# An antibody against a basic surface of a DUF4248 protein

The surface this antibody covers is largely helical, with a short loop leading into its central helix. It is rich in arginine and lysine, interspersed with glutamine, tyrosine and leucine. It belongs to a DUF4248 domain-containing protein from Flavobacteriaceae, and the binder is an Fv made of heavy (HC) and light (LC) variable domains.

Target sequence: MKTKETRICIYPKDVMRITGKSYRQSLRMLHQIKKVYDKSAHQPISVTDFCSYTRLTQEEVIKFLD

Starting design: VH: QVQLVQSGAEVKKPGSSVKVSCKASGGTFTNIFISWVRQAPGQGLEYLGEVHIKEGETNYNKKFKGRVTITADKSTSTAYMELSSLRSEDTAVYYCARIDETDDDDYEKYYYWGQGTMVTVSS VL: DVVMTQSPLSLPVTLGQPASISCRSSQSLLYGNGYTYLNWFQQRPGQSPRRLIYKVSNRDSGVPDRFSGSGSGTDFTLKISRVEAEDVGVYYCMQNTSDDDTFGQGTKLEIK

Modelled complex:
Amino acid sequence: MKTKETRICIYPKDVMRITGKSYRQSLRMLHQIKKVYDKSAHQPISVTDFCSYTRLTQEEVIKFLD
Amino acid sequence: QVQLVQSGAEVKKPGSSVKVSCKASGGTFTNIFISWVRQAPGQGLEYLGEVHIKEGETNYNKKFKGRVTITADKSTSTAYMELSSLRSEDTAVYYCARIDETDDDDYEKYYYWGQGTMVTVSS
Amino acid sequence: DVVMTQSPLSLPVTLGQPASISCRSSQSLLYGNGYTYLNWFQQRPGQSPRRLIYKVSNRDSGVPDRFSGSGSGTDFTLKISRVEAEDVGVYYCMQNTSDDDTFGQGTKLEIK
């Protein structure tokens, strides 16, 4: 992957755009991802973590991050 | 301690709109949602939608999509619910309820409720 | 749409006796994180609703332990081990597993 810098972290609004879930349900998902990957409250969720959890590909996900 | 204070009762004519406010105070959580739930006289509870105070993101019950608009003013921690094209069936007590989200997804929805706002729609 | 169906809708109970309220959902309330977001609310006459139980069986702060919740999947029960006068009111189950929260019709508990 090259050409331009794409965000590498997933935030609740990204989850909304990718999944169509509400902001509240998106927070619920991100909290669960942090628990699954043993992340602290301060650590962001990476595209890699999100894709591993959801089984979506990075290609599918990164186009919602511009 | 958490408090939710709603605006006063309203009497409206069919076809008009009503806007109810809900001011949240207290609490130390970083993520605050305000949900709106109504109750027609002698009837059960019905979810209308919600808003995240800080981010302004909303969710609407599909049944009411197009008639309900929910907004937030984060500087005053106040949510607003506007219902348009009022009909007599919209006569109800309108409640706001506060949801504080944290890092823990176990947080309890509808833990704090406002006092309710009676909206009467009559010709 | 997740339809929540309560029974009975009217529940006269003798003071000091147990009470049981059933709630059924049209689809499983199990969420992908392993939790079931089924809640119980009490509304006393003339008051705003108050949450009693969240995630099937967890009592909210200040809720007496005579209230208990149980169930899984689509079938849930609220129990009051010994009804007191202050328990008069309407009880609602509610799910927030889906994006649109839905409530049961309510069960009116009265002292007979």
């Amino acid at each position: 992957m090259k050409t331009k810098e794409t965000r590498i972290c997933i935030y609740p609004k990204d989850v909304m755009r990718i999944t169509g879930k509400s902001y509240r349900q998106s927070l619920r998902m991100l909290h669960q991802i942090k628990k699954v990957y043993d992340k602290s409250a301060h650590q962001p969720i990476s595209v890699t973590d999100f894709c591993s959890y959801t089984r979506l590909t990075q290609e599918e996900v990164i186009k919602f991050l511009d | 301690q958490v408090q939710l204070v709603q605006s006063g009762a309203e009497v409206k004519k069919p076809g008009s709109s009503v806007k109810v406010s809900c001011k949240a105070s207290g609490g130390t959580f970083t993520n605050i949602f305000i949900s709106w739930v109504r109750q027609a006289p002698g009837q059960g509870l019905e979810y209308l939608g919600e808003v995240h105070i800080k981010e302004g993101e909303t969710n609407y019950n599909k049944k009411f999509k197009g008639r309900v608009t929910i907004t937030a003013d984060k500087s005053t921690s106040t949510a607003y619910m506007e219902l348009s094209s009022l009909r007599s069936e919209d006569t109800a007590v309108y409640y706001c309820a506060r949801i504080d989200e944290t890092d823990d997804d176990d947080y309890e929805k509808y833990y704090y409720w406002g006092q309710g706002t009676m909206v009467t729609v009559s010709s | 749409d997740v339809v929540m169906t309560q029974s009975p809708l009217s529940l006269p109970v003798t003071l000091g006796q147990p009470a049981s309220i059933s709630c059924r959902s049209s689809q499983s309330l199990l969420y992908g994180n392993g939790y079931t977001y089924l809640n119980w609310f009490q509304q006393r006459p003339g008051q705003s609703p108050r949450r009693l139980i969240y995630k099937v069986s967890n009592r909210d702060s200040g809720v007496p332990d005579r209230f208990s919740g149980s169930g899984s999947g689509t079938d849930f029960t609220l129990k009051i081990s010994r009804v007191e006068a202050e328990d008069v009111g309407v009880y609602y189950c509610m799910q927030n597993t889906s994006d649109d929260d839905t409530f049961g019709q309510g069960t009116k508990l009265e002292i007979k």

Every structure and binding effect described here is a computed prediction rather than a measurement. Residues are numbered sequentially along each chain, not by an antibody convention. Each mutant is made from the best design so far, initially the starting design, and compared with it.

## Target K13 and the first light-chain loop

The first mutant combines three swaps, HC E57->I, HC E101->L and LC T97->K, and its predicted affinity decreases relative to the starting design. Originally, HC E57 forms a salt bridge with target K13 and rests against target M16 and Y23, HC E101 lies on target L27, and LC T97 makes a backbone hydrogen bond to target Q25. The mutant cannot be placed reliably on the target, so its contacts are unknown and no single swap can be blamed. The set is dropped.

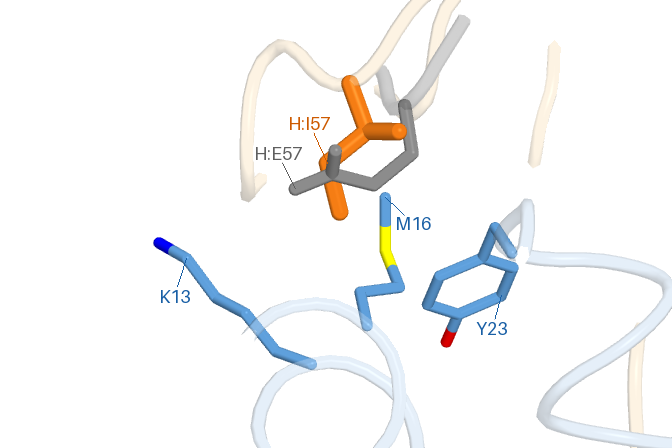
HC E57->I beside target K13, M16 and Y23, with the old side chain in gray, the new one in orange and target residues in blue. These views use one predicted model apiece and draw its polar contacts as dashes; the text goes by what most predictions agree on, which may be fewer bonds.

The HC E55->M mutant's modelled affinity appears about the same as that of the starting design. Methionine gives up the salt bridge to target K13 but, like the glutamate, lies against target K13 and Y23. The charge may be dispensable because HC E57 also pairs with that lysine. The glutamate stays.

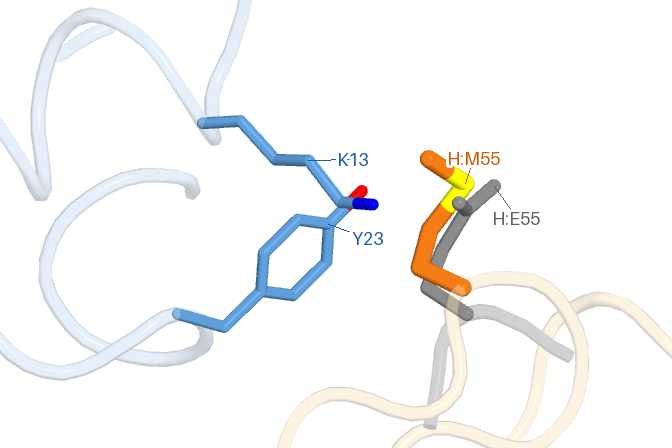
HC E55->M beside target K13 and Y23.

With LC G32->N, predicted affinity probably stays level. Glycine and asparagine alike only graze target Y53, so the added amide seems to contribute little in this setting. Elsewhere, HC E101 slips off target L27 without evident cost. The starting design remains the reference.

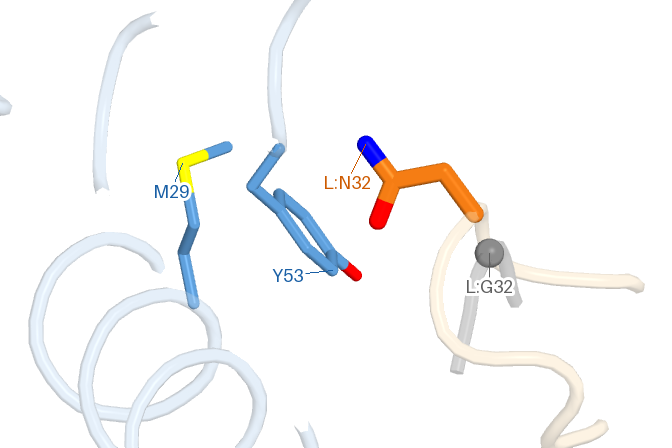
LC G32->N beside target M29 and Y53.

Following LC Y37->Q, computed affinity decreases sharply. The tyrosine lies against target R28, and without it the binder finds no dependable position. An aromatic ring offers arginine a broad, flat surface, which a flexible glutamine presumably cannot supply. The swap is discarded.

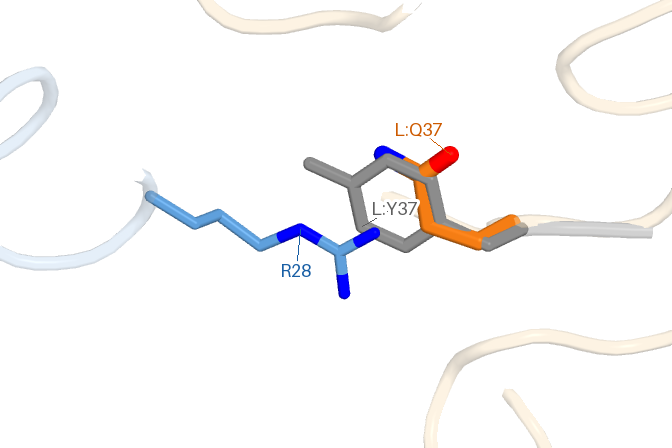
LC Y37->Q beside target R28, with the mutant laid onto the earlier design's pose.

## The heavy chain around target R24 and L27

Made alone, HC E101->L gives a mutant whose predicted affinity is higher than that of the starting design. Local packing does not explain this, since leucine only brushes target R24 and L27, whereas glutamate sat against L27. The gains lie elsewhere: HC E108 forms a salt bridge with target R24, and LC D99 settles on target S22 and hydrogen-bonds to its backbone, although LC Y35 loses its hydrogen bond to target K35. The swap may let the surrounding loops seat better. It is carried forward, and its result suggests that the first mutant's loss involves one or both of the other swaps.

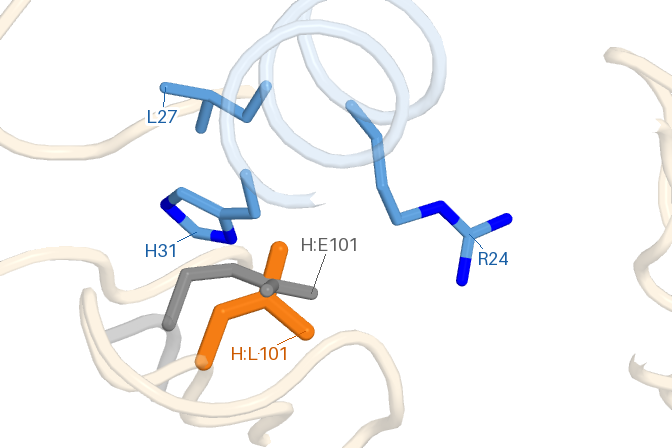
HC E101->L beside target R24, L27 and H31.

The HC E50->D mutant's affinity is expected to sink far below that of the best design so far. The glutamate forms a salt bridge with target R24, while the aspartate version yields no trustworthy complex. Aspartate has the same charge but is one methylene shorter, which suggests that reach matters at this position. The glutamate is retained.

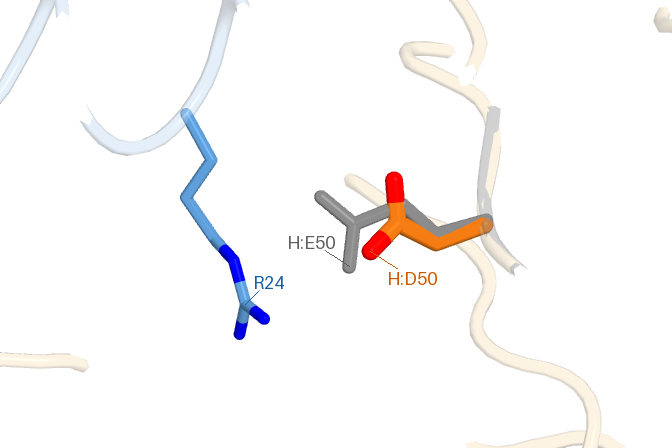
HC E50->D beside target R24, with the mutant laid onto the earlier design's pose.

After HC N31->W, predicted affinity decreases. In the best design so far, the asparagine rests on target L27, but tryptophan finds no lasting partner. HC Y107 moves against target L27 and H31, and HC D106 loses a salt bridge with target K35. The bulky ring seems to rearrange its neighbours without adding a contact of its own, and it is not kept.

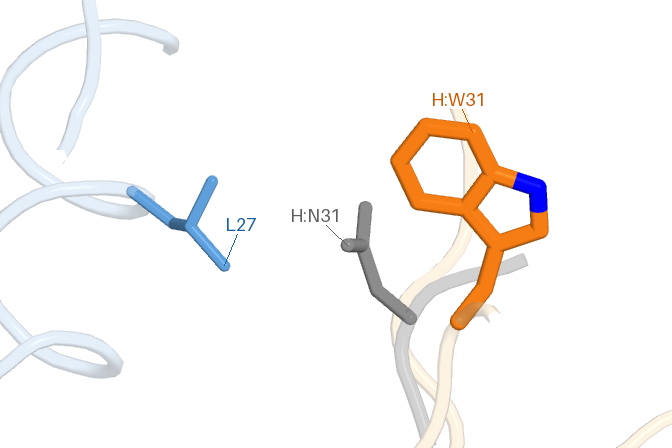
HC N31->W beside target L27.

For the HC E108->F mutant, modelled affinity appears lower. The glutamate pairs with target R24 and R28, whereas phenylalanine makes no consistent contact. HC N31 also leaves target L27, and the bridge from HC D106 to target K35 breaks. A position within reach of these arginines apparently suits an acid better than a ring, so HC E108 stays.

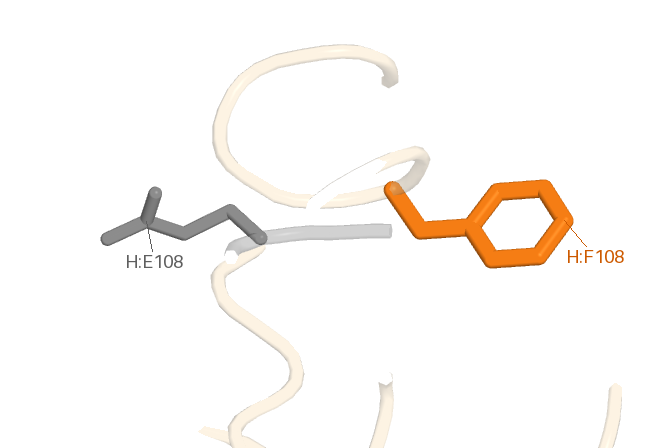
HC E108->F, with the old binder laid onto the new pose.

With HC F33->V, predicted affinity probably falls below that of the best design so far. Phenylalanine spans target Y23, R24 and L27, while valine hardly reaches R24. HC I99 moves onto target R24 and HC L101 onto target Y23, and HC N31 loses target L27. These adjustments seem not to replace a ring broad enough to cover adjacent turns of the helix. The swap is set aside.

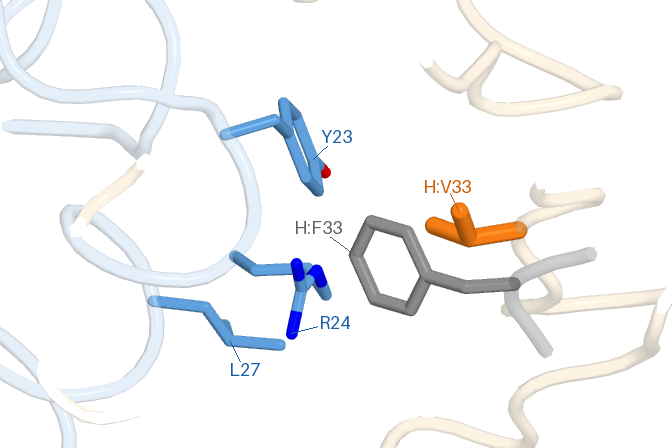
HC F33->V beside target Y23, R24 and L27.

## The light chain along target Q25 and R28

Computed affinity following LC Y37->N decreases. The tyrosine's packing on target R28 gives way to hydrogen bonds from asparagine to target Q25 and the backbone of target G20, with the binder sitting differently. These bonds belong to another arrangement and apparently do not make up for the one abandoned. Tyrosine is retained.

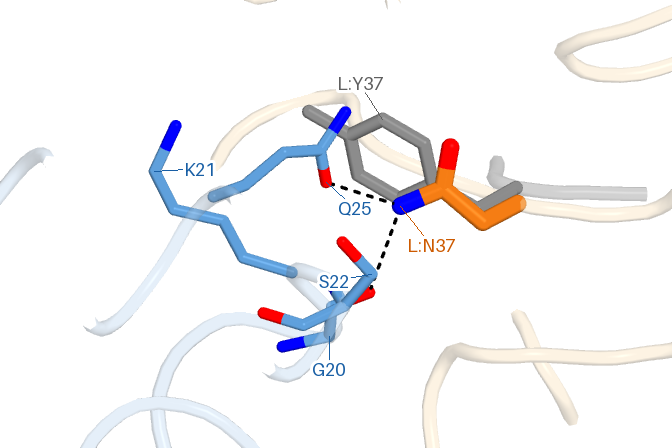
LC Y37->N beside target G20, K21, S22 and Q25, with the old binder laid onto the new pose.

The LC T97->F mutant's predicted affinity is higher than that of the best design so far. In that design the threonine only skims target Q25 and R28, whereas the phenylalanine residue makes backbone hydrogen bonds to both. LC G32 gains a backbone hydrogen bond to target Q32, while LC N96 loses its own to target Q25 and HC E108 no longer pairs with target R28. Since the new bonds do not involve the ring, its role may be to position the loop's main chain. The swap is carried forward alongside HC L101.

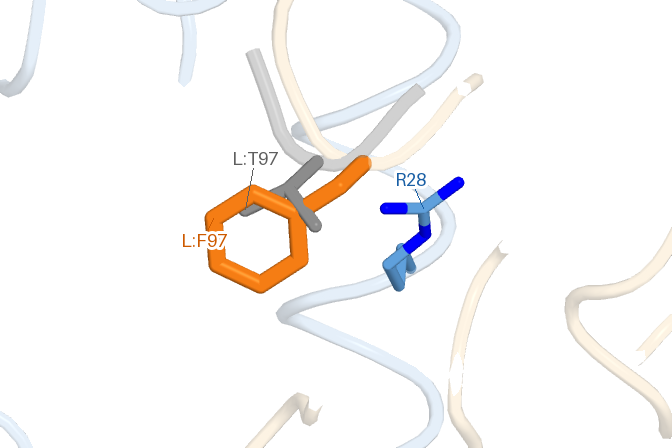
LC T97->F beside target R28.

When LC Y37->N is made on this new background, affinity is predicted to sink far below that of the best design so far. The tyrosine now hydrogen-bonds to target R28 as well as lying against it, and the mutant has no reliable placement. That fuller engagement may explain the steeper penalty this time. Neither amide tried here substitutes for tyrosine, which stays.

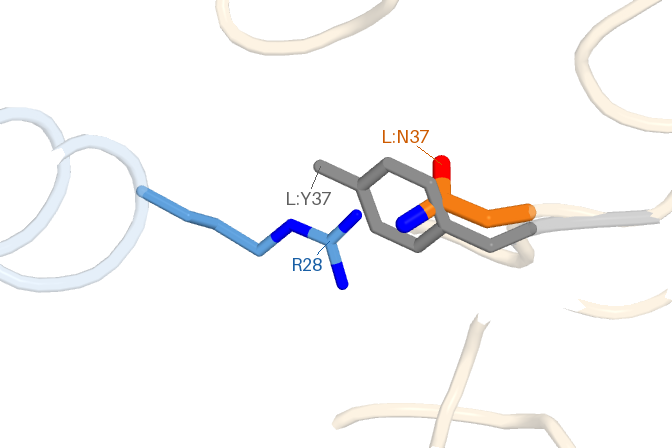
LC Y37->N beside target R28, with the mutant laid onto the earlier design's pose.

## Target Y23, the adjoining loop and the rim

Following HC H52->W, modelled affinity decreases greatly. Histidine sits against target Y23, but tryptophan lies on target L27, R28 and H31 in a different binding orientation. The likely reading is that the original site has no room for the larger ring. Histidine is kept.

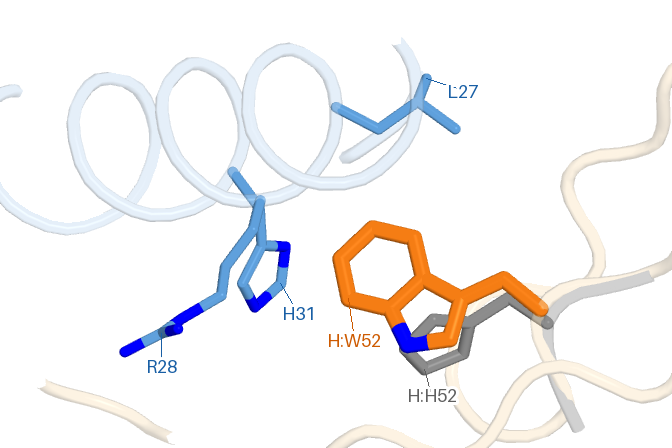
HC H52->W beside target L27, R28 and H31, with the old binder laid onto the new pose.

The mutant combining HC N31->G, HC F33->L and LC D99->L has a far lower predicted affinity. Beforehand, HC N31 touches target L27, HC F33 covers target Y23, R24 and L27, and LC D99 hydrogen-bonds to the side chain and backbone of target S22. Afterwards, no credible complex emerges. Glycine removes a side chain, and the leucines replace an aromatic face and a hydrogen-bond acceptor. Any of these could contribute, and none is adopted.

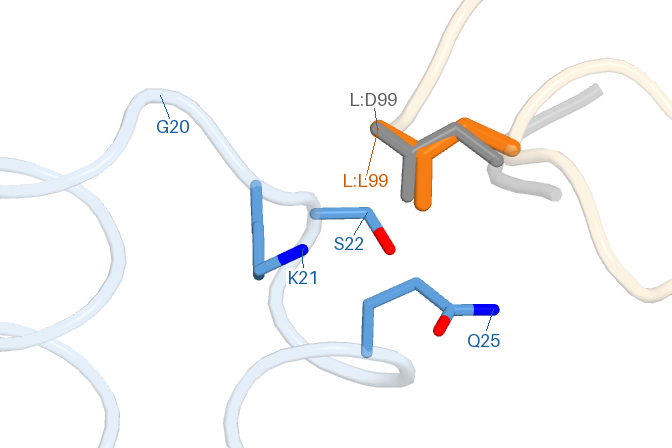
LC D99->L beside target G20, K21, S22 and Q25, with the mutant laid onto the earlier design's pose.

With HC Y107->F, LC G32->N and LC S98->D together, predicted affinity probably rises above that of the best design so far. LC D98 keeps serine's backbone hydrogen bond to target Q25 and adds a salt bridge with target K21. LC N32 trades glycine's backbone bond to target Q32 for a hydrogen bond to target Y53, while neither ring at HC 107 holds a steady contact. Packing also appears between HC E50 and target R24, HC L101 and target L27, and LC N33 and target Q32.

The new acid is a plausible contributor on so basic a surface, and LC G32->N alone made little difference on an earlier background. Still, this mutant cannot apportion the credit, and all three swaps are carried forward.

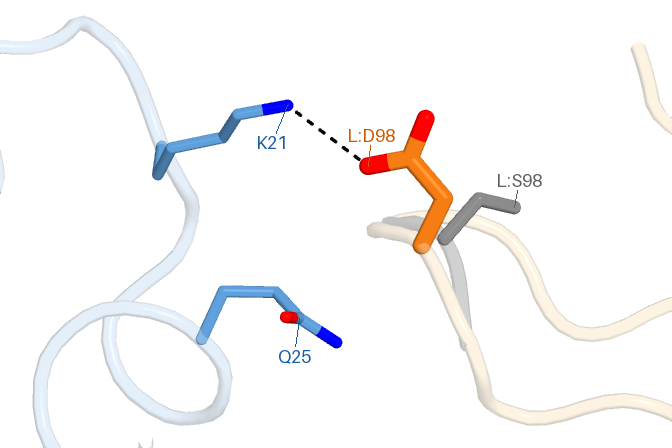
LC S98->D beside target K21 and Q25.

After HC D104->F, computed affinity is roughly maintained. The aspartate residue makes a backbone hydrogen bond to target H31, whereas phenylalanine leans on target A41. A polar contact seems to be exchanged for a nonpolar one of similar worth, and the swap is not taken up.

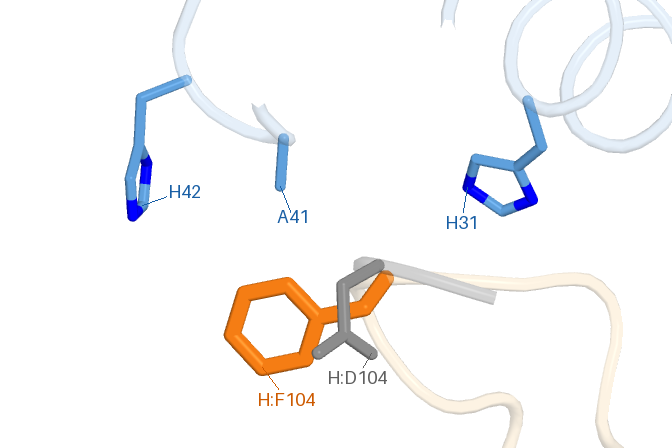
HC D104->F beside target H31, A41 and H42.

## The interface as a whole

The best design overall carries HC E101->L, HC Y107->F, LC G32->N, LC T97->F and LC S98->D. It is predicted to bind far better than the starting design, with moderate confidence in the modelled interface.

Final design: VH: QVQLVQSGAEVKKPGSSVKVSCKASGGTFTNIFISWVRQAPGQGLEYLGEVHIKEGETNYNKKFKGRVTITADKSTSTAYMELSSLRSEDTAVYYCARIDLTDDDDFEKYYYWGQGTMVTVSS VL: DVVMTQSPLSLPVTLGQPASISCRSSQSLLYNNGYTYLNWFQQRPGQSPRRLIYKVSNRDSGVPDRFSGSGSGTDFTLKISRVEAEDVGVYYCMQNFDDDDTFGQGTKLEIK

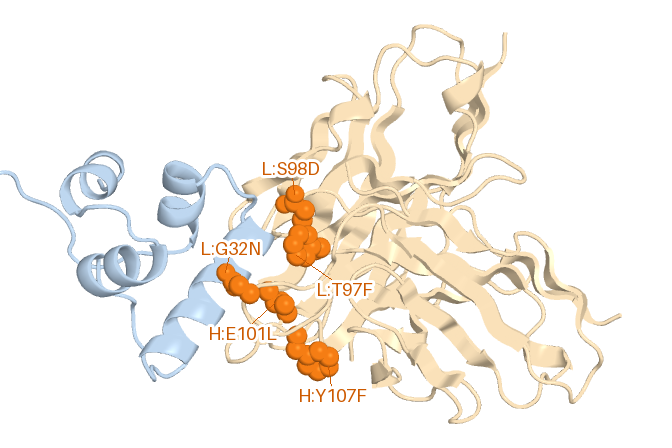
The whole final complex, with the target in pale blue, the binder in pale orange and side chains that differ from the start as orange spheres.

The predictions favor a binder that meets this target's positive charges with well-placed acids. HC E50, HC E108 and LC D101 surround target R24, and HC 50 appears to need glutamate's full length. LC D98 pairs with target K21, next to the hydrogen bonds from LC D99 to target S22. HC E55 and HC E57 meet target K13, although methionine serves about as well at HC 55.

Along the helix, they favor rings of a fitting size: HC F33 across target Y23, R24 and L27, the compact HC H52 on target Y23, and LC Y37 on target R28. Leucine at HC 101 and phenylalanine at LC 97 also help, possibly through the way they seat the loops.

They disfavor shortening HC E50, shrinking HC F33, replacing LC Y37 with an amide, exchanging the acid at HC 108 for a ring, and placing tryptophan at HC 31 or HC 52. A rim position such as HC 104 appears more tolerant, while the center calls for matched charge, reach and shape.